Biochemist: The target is the bacterial outer membrane lipoprotein Blc: MKKLLFLCVLVLAGCVGRPENIVPVSNFDTTRYLGKWYEIARLDHSFERGLSHVTADYSLRQDGGLKVLNRGYKDADAVWKDAEGKAYFVDKKDVGYLKVSFFGPFYGSYIVFDLDQQNYSYSMISGPDKSYFWLLSRTPTMDPALQQRLIEKAAGLGFDTSKLIYVKQN

The starting design is a 65-residue minibinder: SLIEMMREYVEKFKKKAKEYGLSDETQRKIDELAEKLEKQEEPTQEDFETFMELGMIIKEYDQKQ

Modelled complex:
Amino acid sequence: MKKLLFLCVLVLAGCVGRPENIVPVSNFDTTRYLGKWYEIARLDHSFERGLSHVTADYSLRQDGGLKVLNRGYKDADAVWKDAEGKAYFVDKKDVGYLKVSFFGPFYGSYIVFDLDQQNYSYSMISGPDKSYFWLLSRTPTMDPALQQRLIEKAAGLGFDTSKLIYVKQN
Amino acid sequence: SLIEMMREYVEKFKKKAKEYGLSDETQRKIDELAEKLEKQEEPTQEDFETFMELGMIIKEYDQKQ
Repeated sequence: MKKLLFLCVLVLAGCVGRPENIVPVSNFDTTRYLGKWYEIARLDHSFERGLSHVTADYSLRQDGGLKVLNRGYKDADAVWKDAEGKAYFVDKKDVGYLKVSFFGPFYGSYIVFDLDQQNYSYSMISGPDKSYFWLLSRTPTMDPALQQRLIEKAAGLGFDTSKLIYVKQN
Repeated sequence: SLIEMMREYVEKFKKKAKEYGLSDETQRKIDELAEKLEKQEEPTQEDFETFMELGMIIKEYDQKQ
């Protein structure tokens, strides 16, 4: 009874879904993905609303997952905000399909669907549906032509790029 | 169930929000979500985002003590 209820709860916490046409990258190398990423663009949600200078920092946990440290500057209040979370692979560790939690046992999808496989210099992430999108870069700015091509790719996959927030990183 | 788990956490949010003296707006958000979950309404994506935001606020204040 208790074990069955526990399993049902884990399945029903299904914020770890994947949009039909969003395919996680293969050959994902966790070690190369660690460290600091700058958020270049996002589809906005309440947890990031009004934030500039947004970064994510990924490091290894002893349990095989990732520690997630998100930081952003809330201009209206002139304060830094941070959030610490944990991430785990939904399937294999070489597939860019993770789940992230910032609170309790509640997870959301983190799907790396486009990644610079040569240099790990940029990453595009989807959440459980296409209202969740991030473009991350190792540098606070990107080559404008590359950025435009990545945004066009996201639009072709069905993300509403007309609603993107381009994050101030200066 | 997810609704039952969320309802248990929201009751803790209520107590913590009063203890920490969180804003009237934050307490109203907690009460609104609690009412929806009591009615067994399926939470929307926005409801879940609100729930997670509230949880992170409480977590931040727990760390300050």

Where do they meet?

Structural biologist: All the structures and binding effects here are model predictions, with no assay behind them. The site centres on the target's F102, F103 and P105, in a loop, and F106, in a strand. The binder covers this hydrophobic patch with L2, M5, Y9 and F13 from helix 1 and F48, F51, M52 and M56 from helix 3. Helix 3 also supplies hydrogen bonds: Q45 to target S131 and Y132, E49 to target H45 and Y132, and K59 to the backbone of target E84 and F102.

Biochemist: Each step builds on the best design so far, the incumbent, and is judged against it. What does L2→M do?

Structural biologist: It is predicted to be harmless but no help, so the starting design stays. The side chain trades target F106 for target C15, perhaps exchanging one hydrophobic contact for another of similar worth.

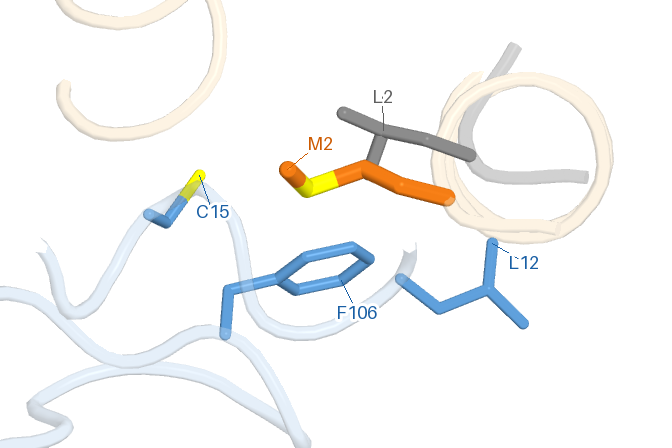
L2→M, with the old side chain in gray, the new one in orange and target L12, C15 and F106 in blue. Only one of the repeated predictions is pictured each time, with dashes for its possible hydrogen bonds; the text goes by what most predictions agree on, which may be fewer bonds.

Biochemist: What about M5→Y + M6→W?

Structural biologist: The pair is predicted to diminish binding sharply and is dropped. Binder M5 rests against target P105 and F106, while binder M6 grazes the latter. The variant cannot be placed reliably on the target. Two bulky rings may crowd this face of helix 1, but that is an inference.

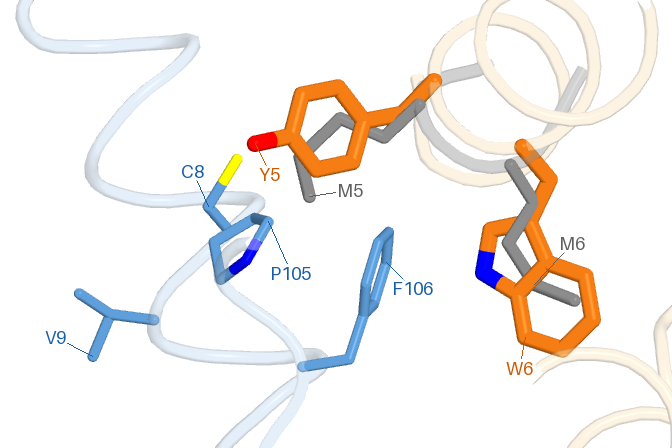
M5→Y + M6→W beside target C8, V9, P105 and F106.

Biochemist: And L2→E + Y9→R + F48→L?

Structural biologist: That is expected to be a much weaker binder. All three original residues contact target F106, and binder Y9 also covers target F103 and P105. No dependable binding geometry emerges. Charges probably suit this greasy patch poorly, though no single mutation can be blamed.

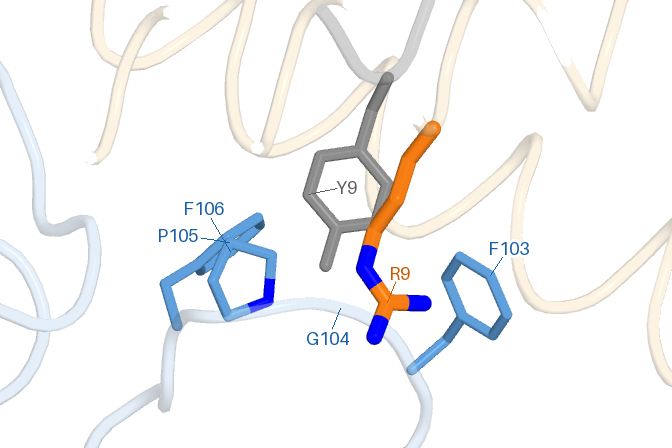
Y9→R with target F103, G104, P105 and F106.

Biochemist: How does F48→I + E53→T + K59→V fare?

Structural biologist: It underperforms badly in silico. In the incumbent, F48 lies against target C15 and F106, E53 skims target S46, and K59 bonds to the target backbone. Valine's side chain cannot make those hydrogen bonds, and isoleucine offers less surface than phenylalanine. Either could matter, but the variant's placement is too uncertain to tell.

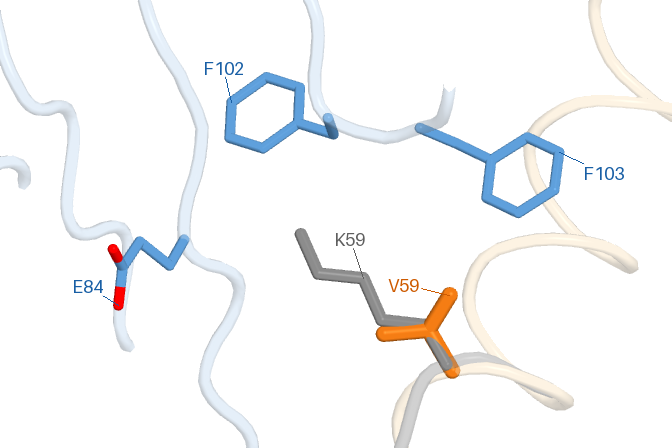
K59→V, overlaid on the earlier design's pose, with target E84, F102 and F103.

Biochemist: What happens with F48→W + E53→L?

Structural biologist: This step is predicted to boost binding and gives a new incumbent. Binder W48 keeps the contact with target F106 but loses target C15. Binder L53 lightly brushes target S46 and F47, and binder E49 now leans on that same phenylalanine. A broader ring and a nonpolar residue near target F47 both plausibly suit an aromatic surface, though their contributions cannot be separated.

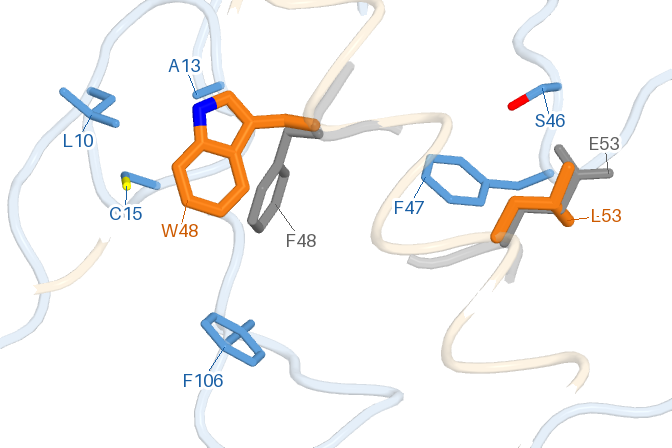
F48→W + E53→L with target C15, S46, F47 and F106.

Biochemist: From there, what does E49→I do?

Structural biologist: It is expected to reduce affinity, so glutamate stays. Binder E49 hydrogen-bonds to target H45 and Y132 and lies against target H45 and F47. Isoleucine cannot form those bonds and makes only glancing contact. Binder L53 settles onto target F47, but binder Q45 loses its bond to target S131. This part of the site seems to want a polar partner.

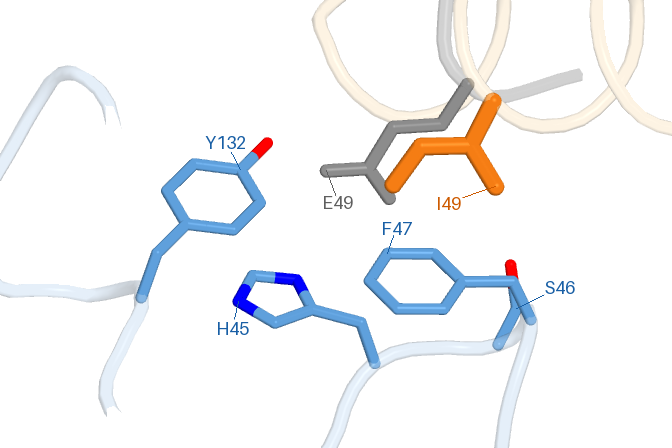
E49→I among target H45, S46, F47 and Y132.

Biochemist: And F13→V, in helix 1?

Structural biologist: That is predicted to be harmful. The phenylalanine ring sits against target F103, which the shorter valine scarcely reaches, and binder L2 also loses target F106. Reach appears to matter here, since merely staying hydrophobic does not preserve the contact.

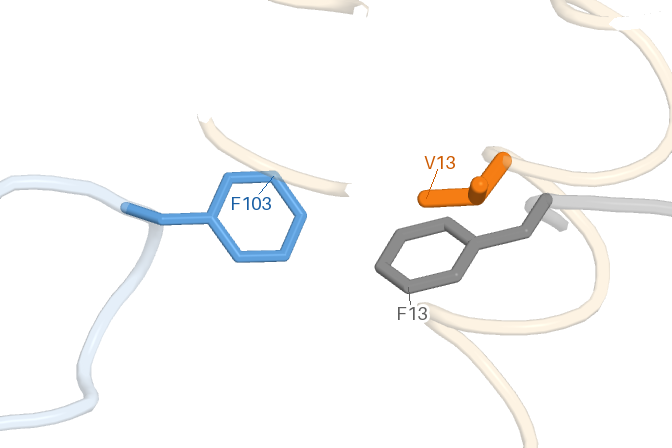
F13→V next to target F103.

Biochemist: What comes of Q45→N?

Structural biologist: It is expected to enhance affinity and is carried forward. Glutamine hydrogen-bonds to target S131 and Y132, whereas asparagine bonds to target D129 and S131 while still resting on the tyrosine. Binder E49 gains bonds to the side chain and backbone of target S46, and binder L2 meets target G14. The amide, one methylene shorter, probably fits this polar network more comfortably.

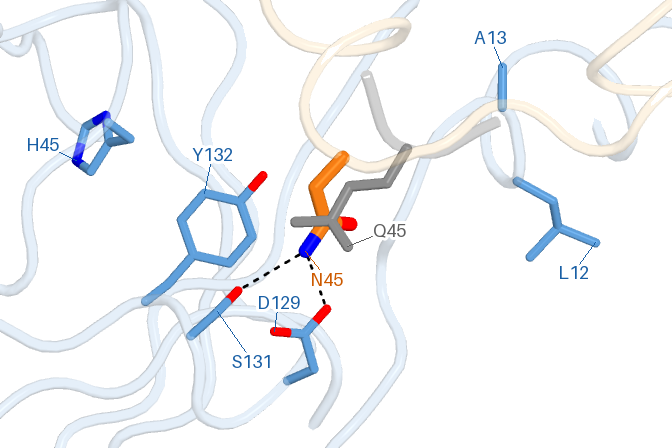
Q45→N with target H45, D129, S131 and Y132.

Biochemist: How about E8→I?

Structural biologist: It underperforms in silico and is set aside. Neither residue at this helix 1 position makes lasting contact with the target. Elsewhere, binder N45 loses its bond to target S131 and its packing against target Y132, and binder L2 leaves target G14. Any effect seems indirect, and the contacts do not show how it arises.

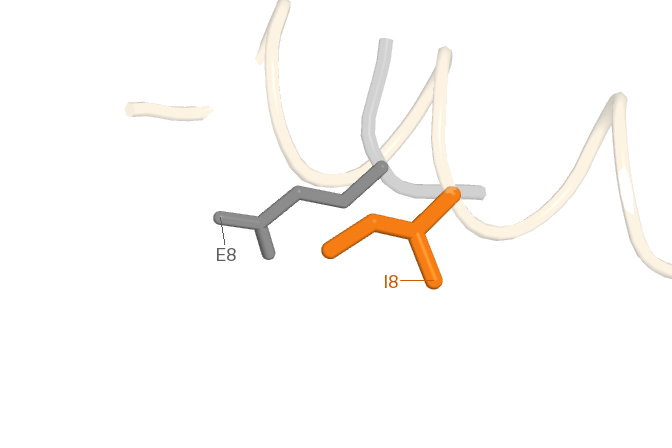
E8→I, with no target residue near enough to draw.

Biochemist: What is the result of F51→L + G55→D?

Structural biologist: It is predicted to be very harmful. Binder L51 retains target F106 and adds target F103, but binder D55 now presses against that second ring, which glycine only grazed. Despite some new contacts elsewhere, binder F13 loses target F103 and binder N45 its bond to target S131. Burying a carboxylate against a nonpolar ring is a likely cost, though this step does not isolate it.

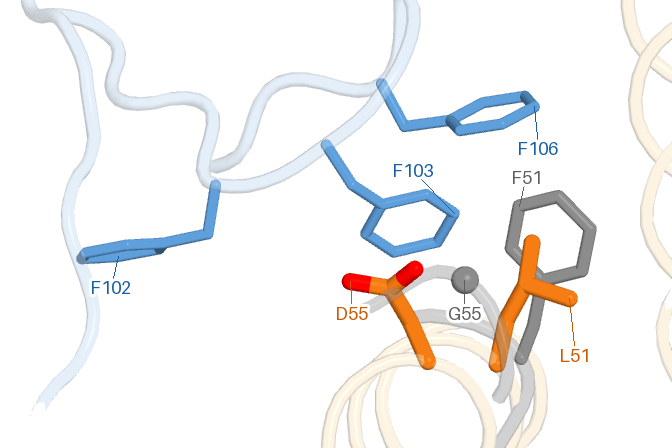
F51→L + G55→D facing target F102, F103 and F106.

Biochemist: And M5→Y + L53→F?

Structural biologist: The combination is expected to reduce affinity greatly. Binder position 5 moves from target A13 and F106 to target F6 and V9, while binder F53 contacts target S46 and F47 just as leucine does. The bond from binder N45 to target S131 also goes. Both variants with tyrosine at position 5 fare poorly, which suggests a bad fit, but each carries a second mutation.

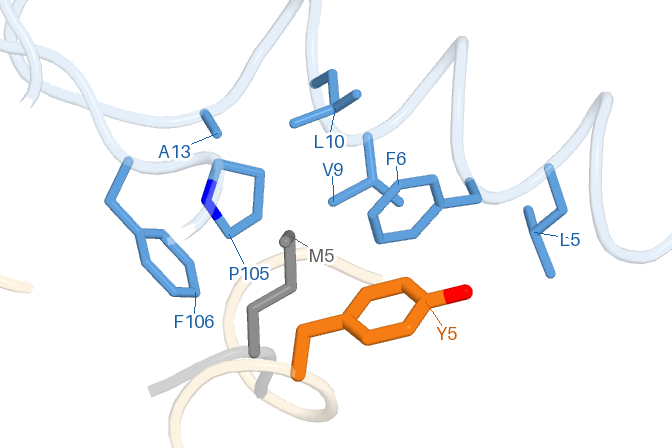
M5→Y with target F6, V9, A13 and F106.

Biochemist: Where does L2→K + N45→D + M56→F lead?

Structural biologist: It is expected to be a far weaker binder. Binder D45 gives up asparagine's hydrogen bonds and puts a negative charge near target D129, probably a repulsive pairing. Binder position 2 shifts from target G14 and F106 to target L12 and C15, and position 56 from target F102 to target A83. Binder E49 also loses its bonds to target S46, and binder M52 loses target F103. The damage may be shared.

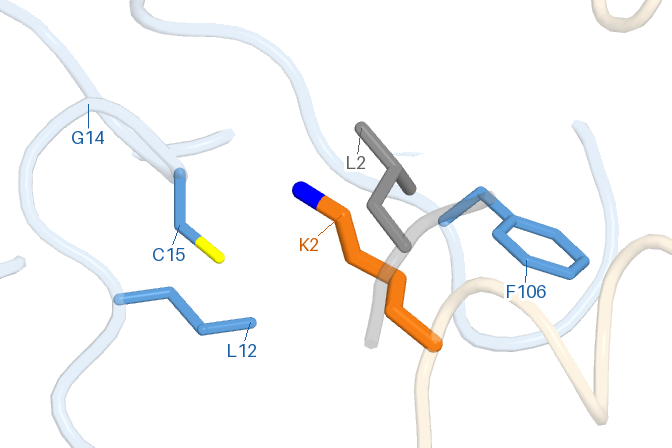
L2→K near target L12, G14, C15 and F106.

Biochemist: What of M5→K + Y9→I + E49→Q?

Structural biologist: This set is predicted to diminish binding severely, and no trustworthy arrangement of the complex results. It replaces two binder residues that cover target F106, along with the carboxylate that bonds to target S46 and Y132. Disturbing the hydrophobic and polar regions together may be more than the interface tolerates.

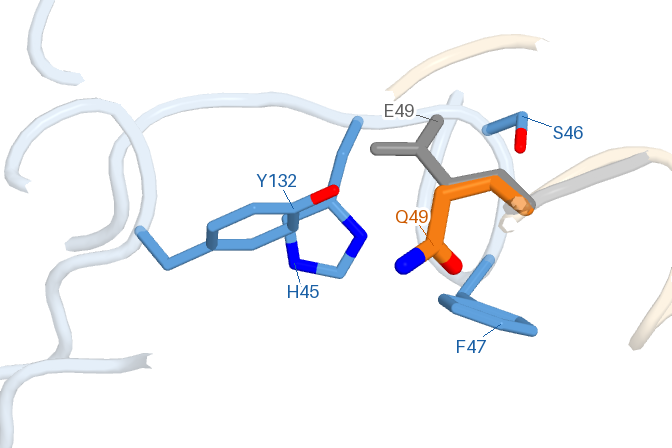
E49→Q, overlaid on the earlier design's pose, with target H45, S46, F47 and Y132.

Biochemist: What does M56→W do alone?

Structural biologist: It underperforms by a wide margin in silico. Methionine lies against target F102, but tryptophan meets target A83 instead, and binder L53 comes away from target S46 and F47. Phenylalanine at position 56 makes the same switch, so a slim, flexible chain probably fits here better than a rigid ring.

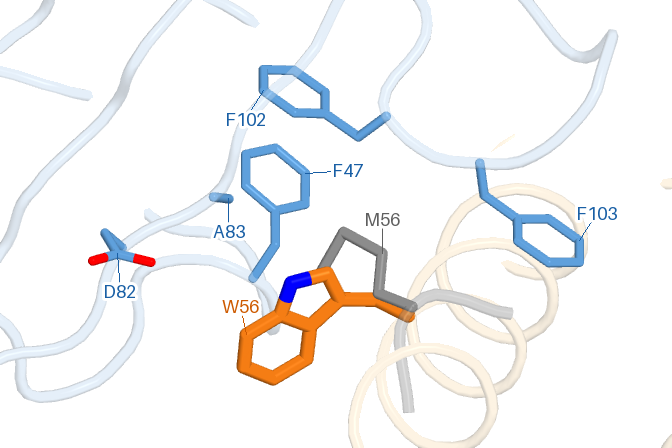
M56→W with target F47, A83, F102 and F103.

Biochemist: How does V10→A + K15→V + E42→P turn out?

Structural biologist: It is predicted to be helpful, and all three mutations join the incumbent. None of these positions touches the target consistently, before or after, yet binder M6 gains packing with target F106 and binder W48 with target Y107. Proline might stiffen the loop before helix 3, or the other two might adjust how helix 1 sits. The contacts do not settle the cause.

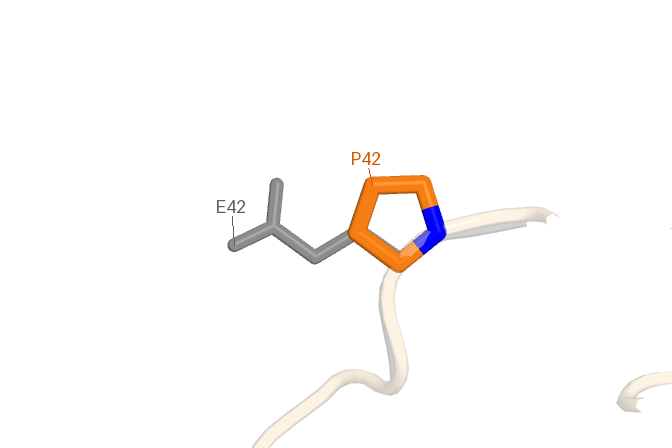
E42→P, with no target residue within drawing range.

Biochemist: And M5→L + E8→I?

Structural biologist: The pair is predicted to leave binding about the same, so the incumbent holds. Leucine keeps methionine's contact with target F106, though not with target P105, and binder position 8 stays off the interface. The earlier penalty for E8→I does not show, which could reflect either its partner mutation or the changed background.

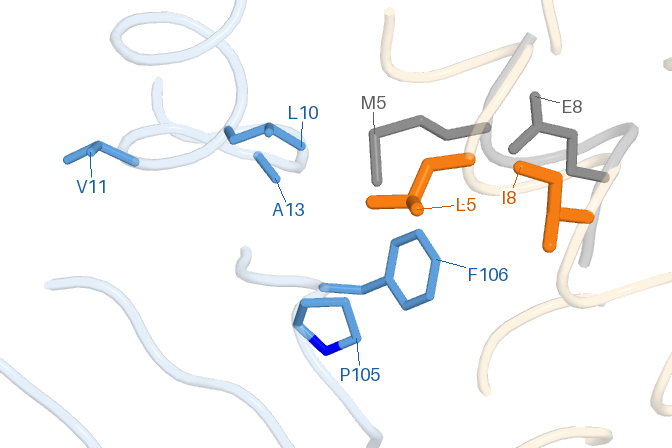
M5→L + E8→I with target A13, P105 and F106.

Biochemist: What about D31→N?

Structural biologist: It performs on a par with the incumbent in silico and is not adopted. Neither aspartate nor asparagine at this helix 2 position engages the target, which may be why removing the charge matters little.

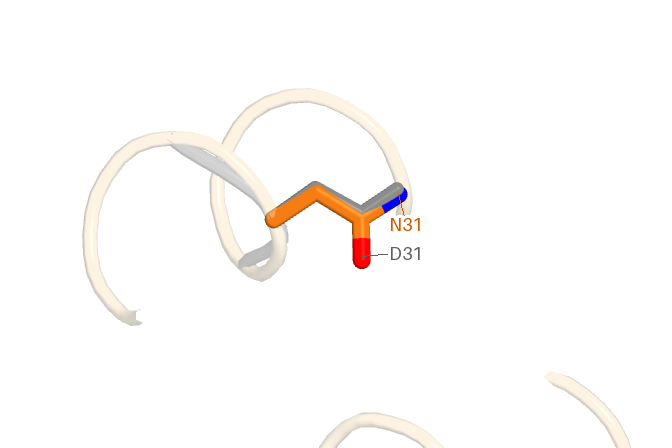
D31→N, with the old binder overlaid on the new pose and no target residue close enough to show.

Biochemist: And Q27→K?

Structural biologist: It is expected to leave affinity essentially unchanged, and the incumbent stays. This helix 2 position has no persistent target contact with either side chain. Binder F51 picks up target F103, without evident benefit.

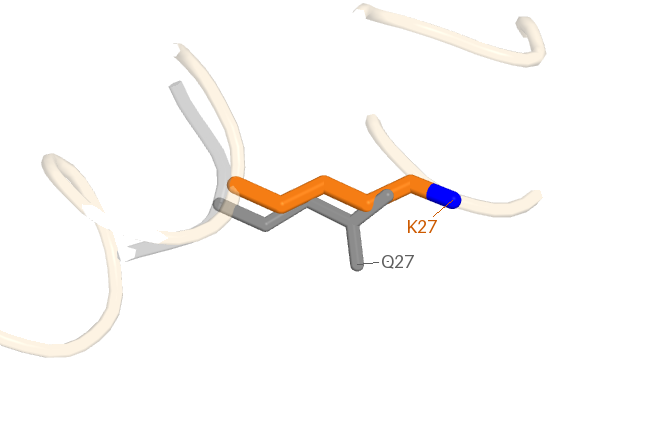
Q27→K, with no target residue near enough to appear.

Biochemist: Which design is best overall?

Structural biologist: The one carrying V10→A + K15→V + E42→P + Q45→N + F48→W + E53→L. It far outperforms the starting design in silico, and its interface is modelled with confidence.

Its sequence is: SLIEMMREYAEKFKVKAKEYGLSDETQRKIDELAEKLEKQEPPTNEDWETFMLLGMIIKEYDQKQ

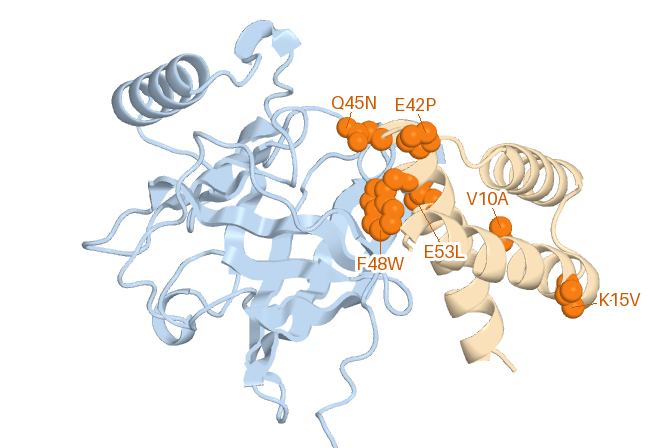
The whole final complex, with the target pale blue, the binder pale orange and the side chains that differ from the start as orange spheres.

Biochemist: So what does this target want from a binder?

Structural biologist: The predictions favor a hydrophobic face over target F102, F103, P105 and F106. On the binder, that means aromatics at Y9, F13, W48 and F51, with leucine or methionine at positions 2, 5, 6 and 52. Flexible binder M56 suits target F102, and binder L53 covers target S46 and F47.

They also favor well-fitted polar groups around that face: the short amide of binder N45 for target D129 and S131, the carboxylate of binder E49 for target S46 and Y132, and binder K59 for the backbone of target E84 and F102. Positions away from the interface can matter too, as the combined changes at binder positions 10, 15 and 42 suggest.

Single mutations argue against shrinking binder F13 to valine, replacing E49 with isoleucine or enlarging M56 to tryptophan. With less certainty, because the mutations come in groups, the predictions also disfavor tyrosine at binder position 5, charges against the target's aromatic patch, and an acid facing target D129.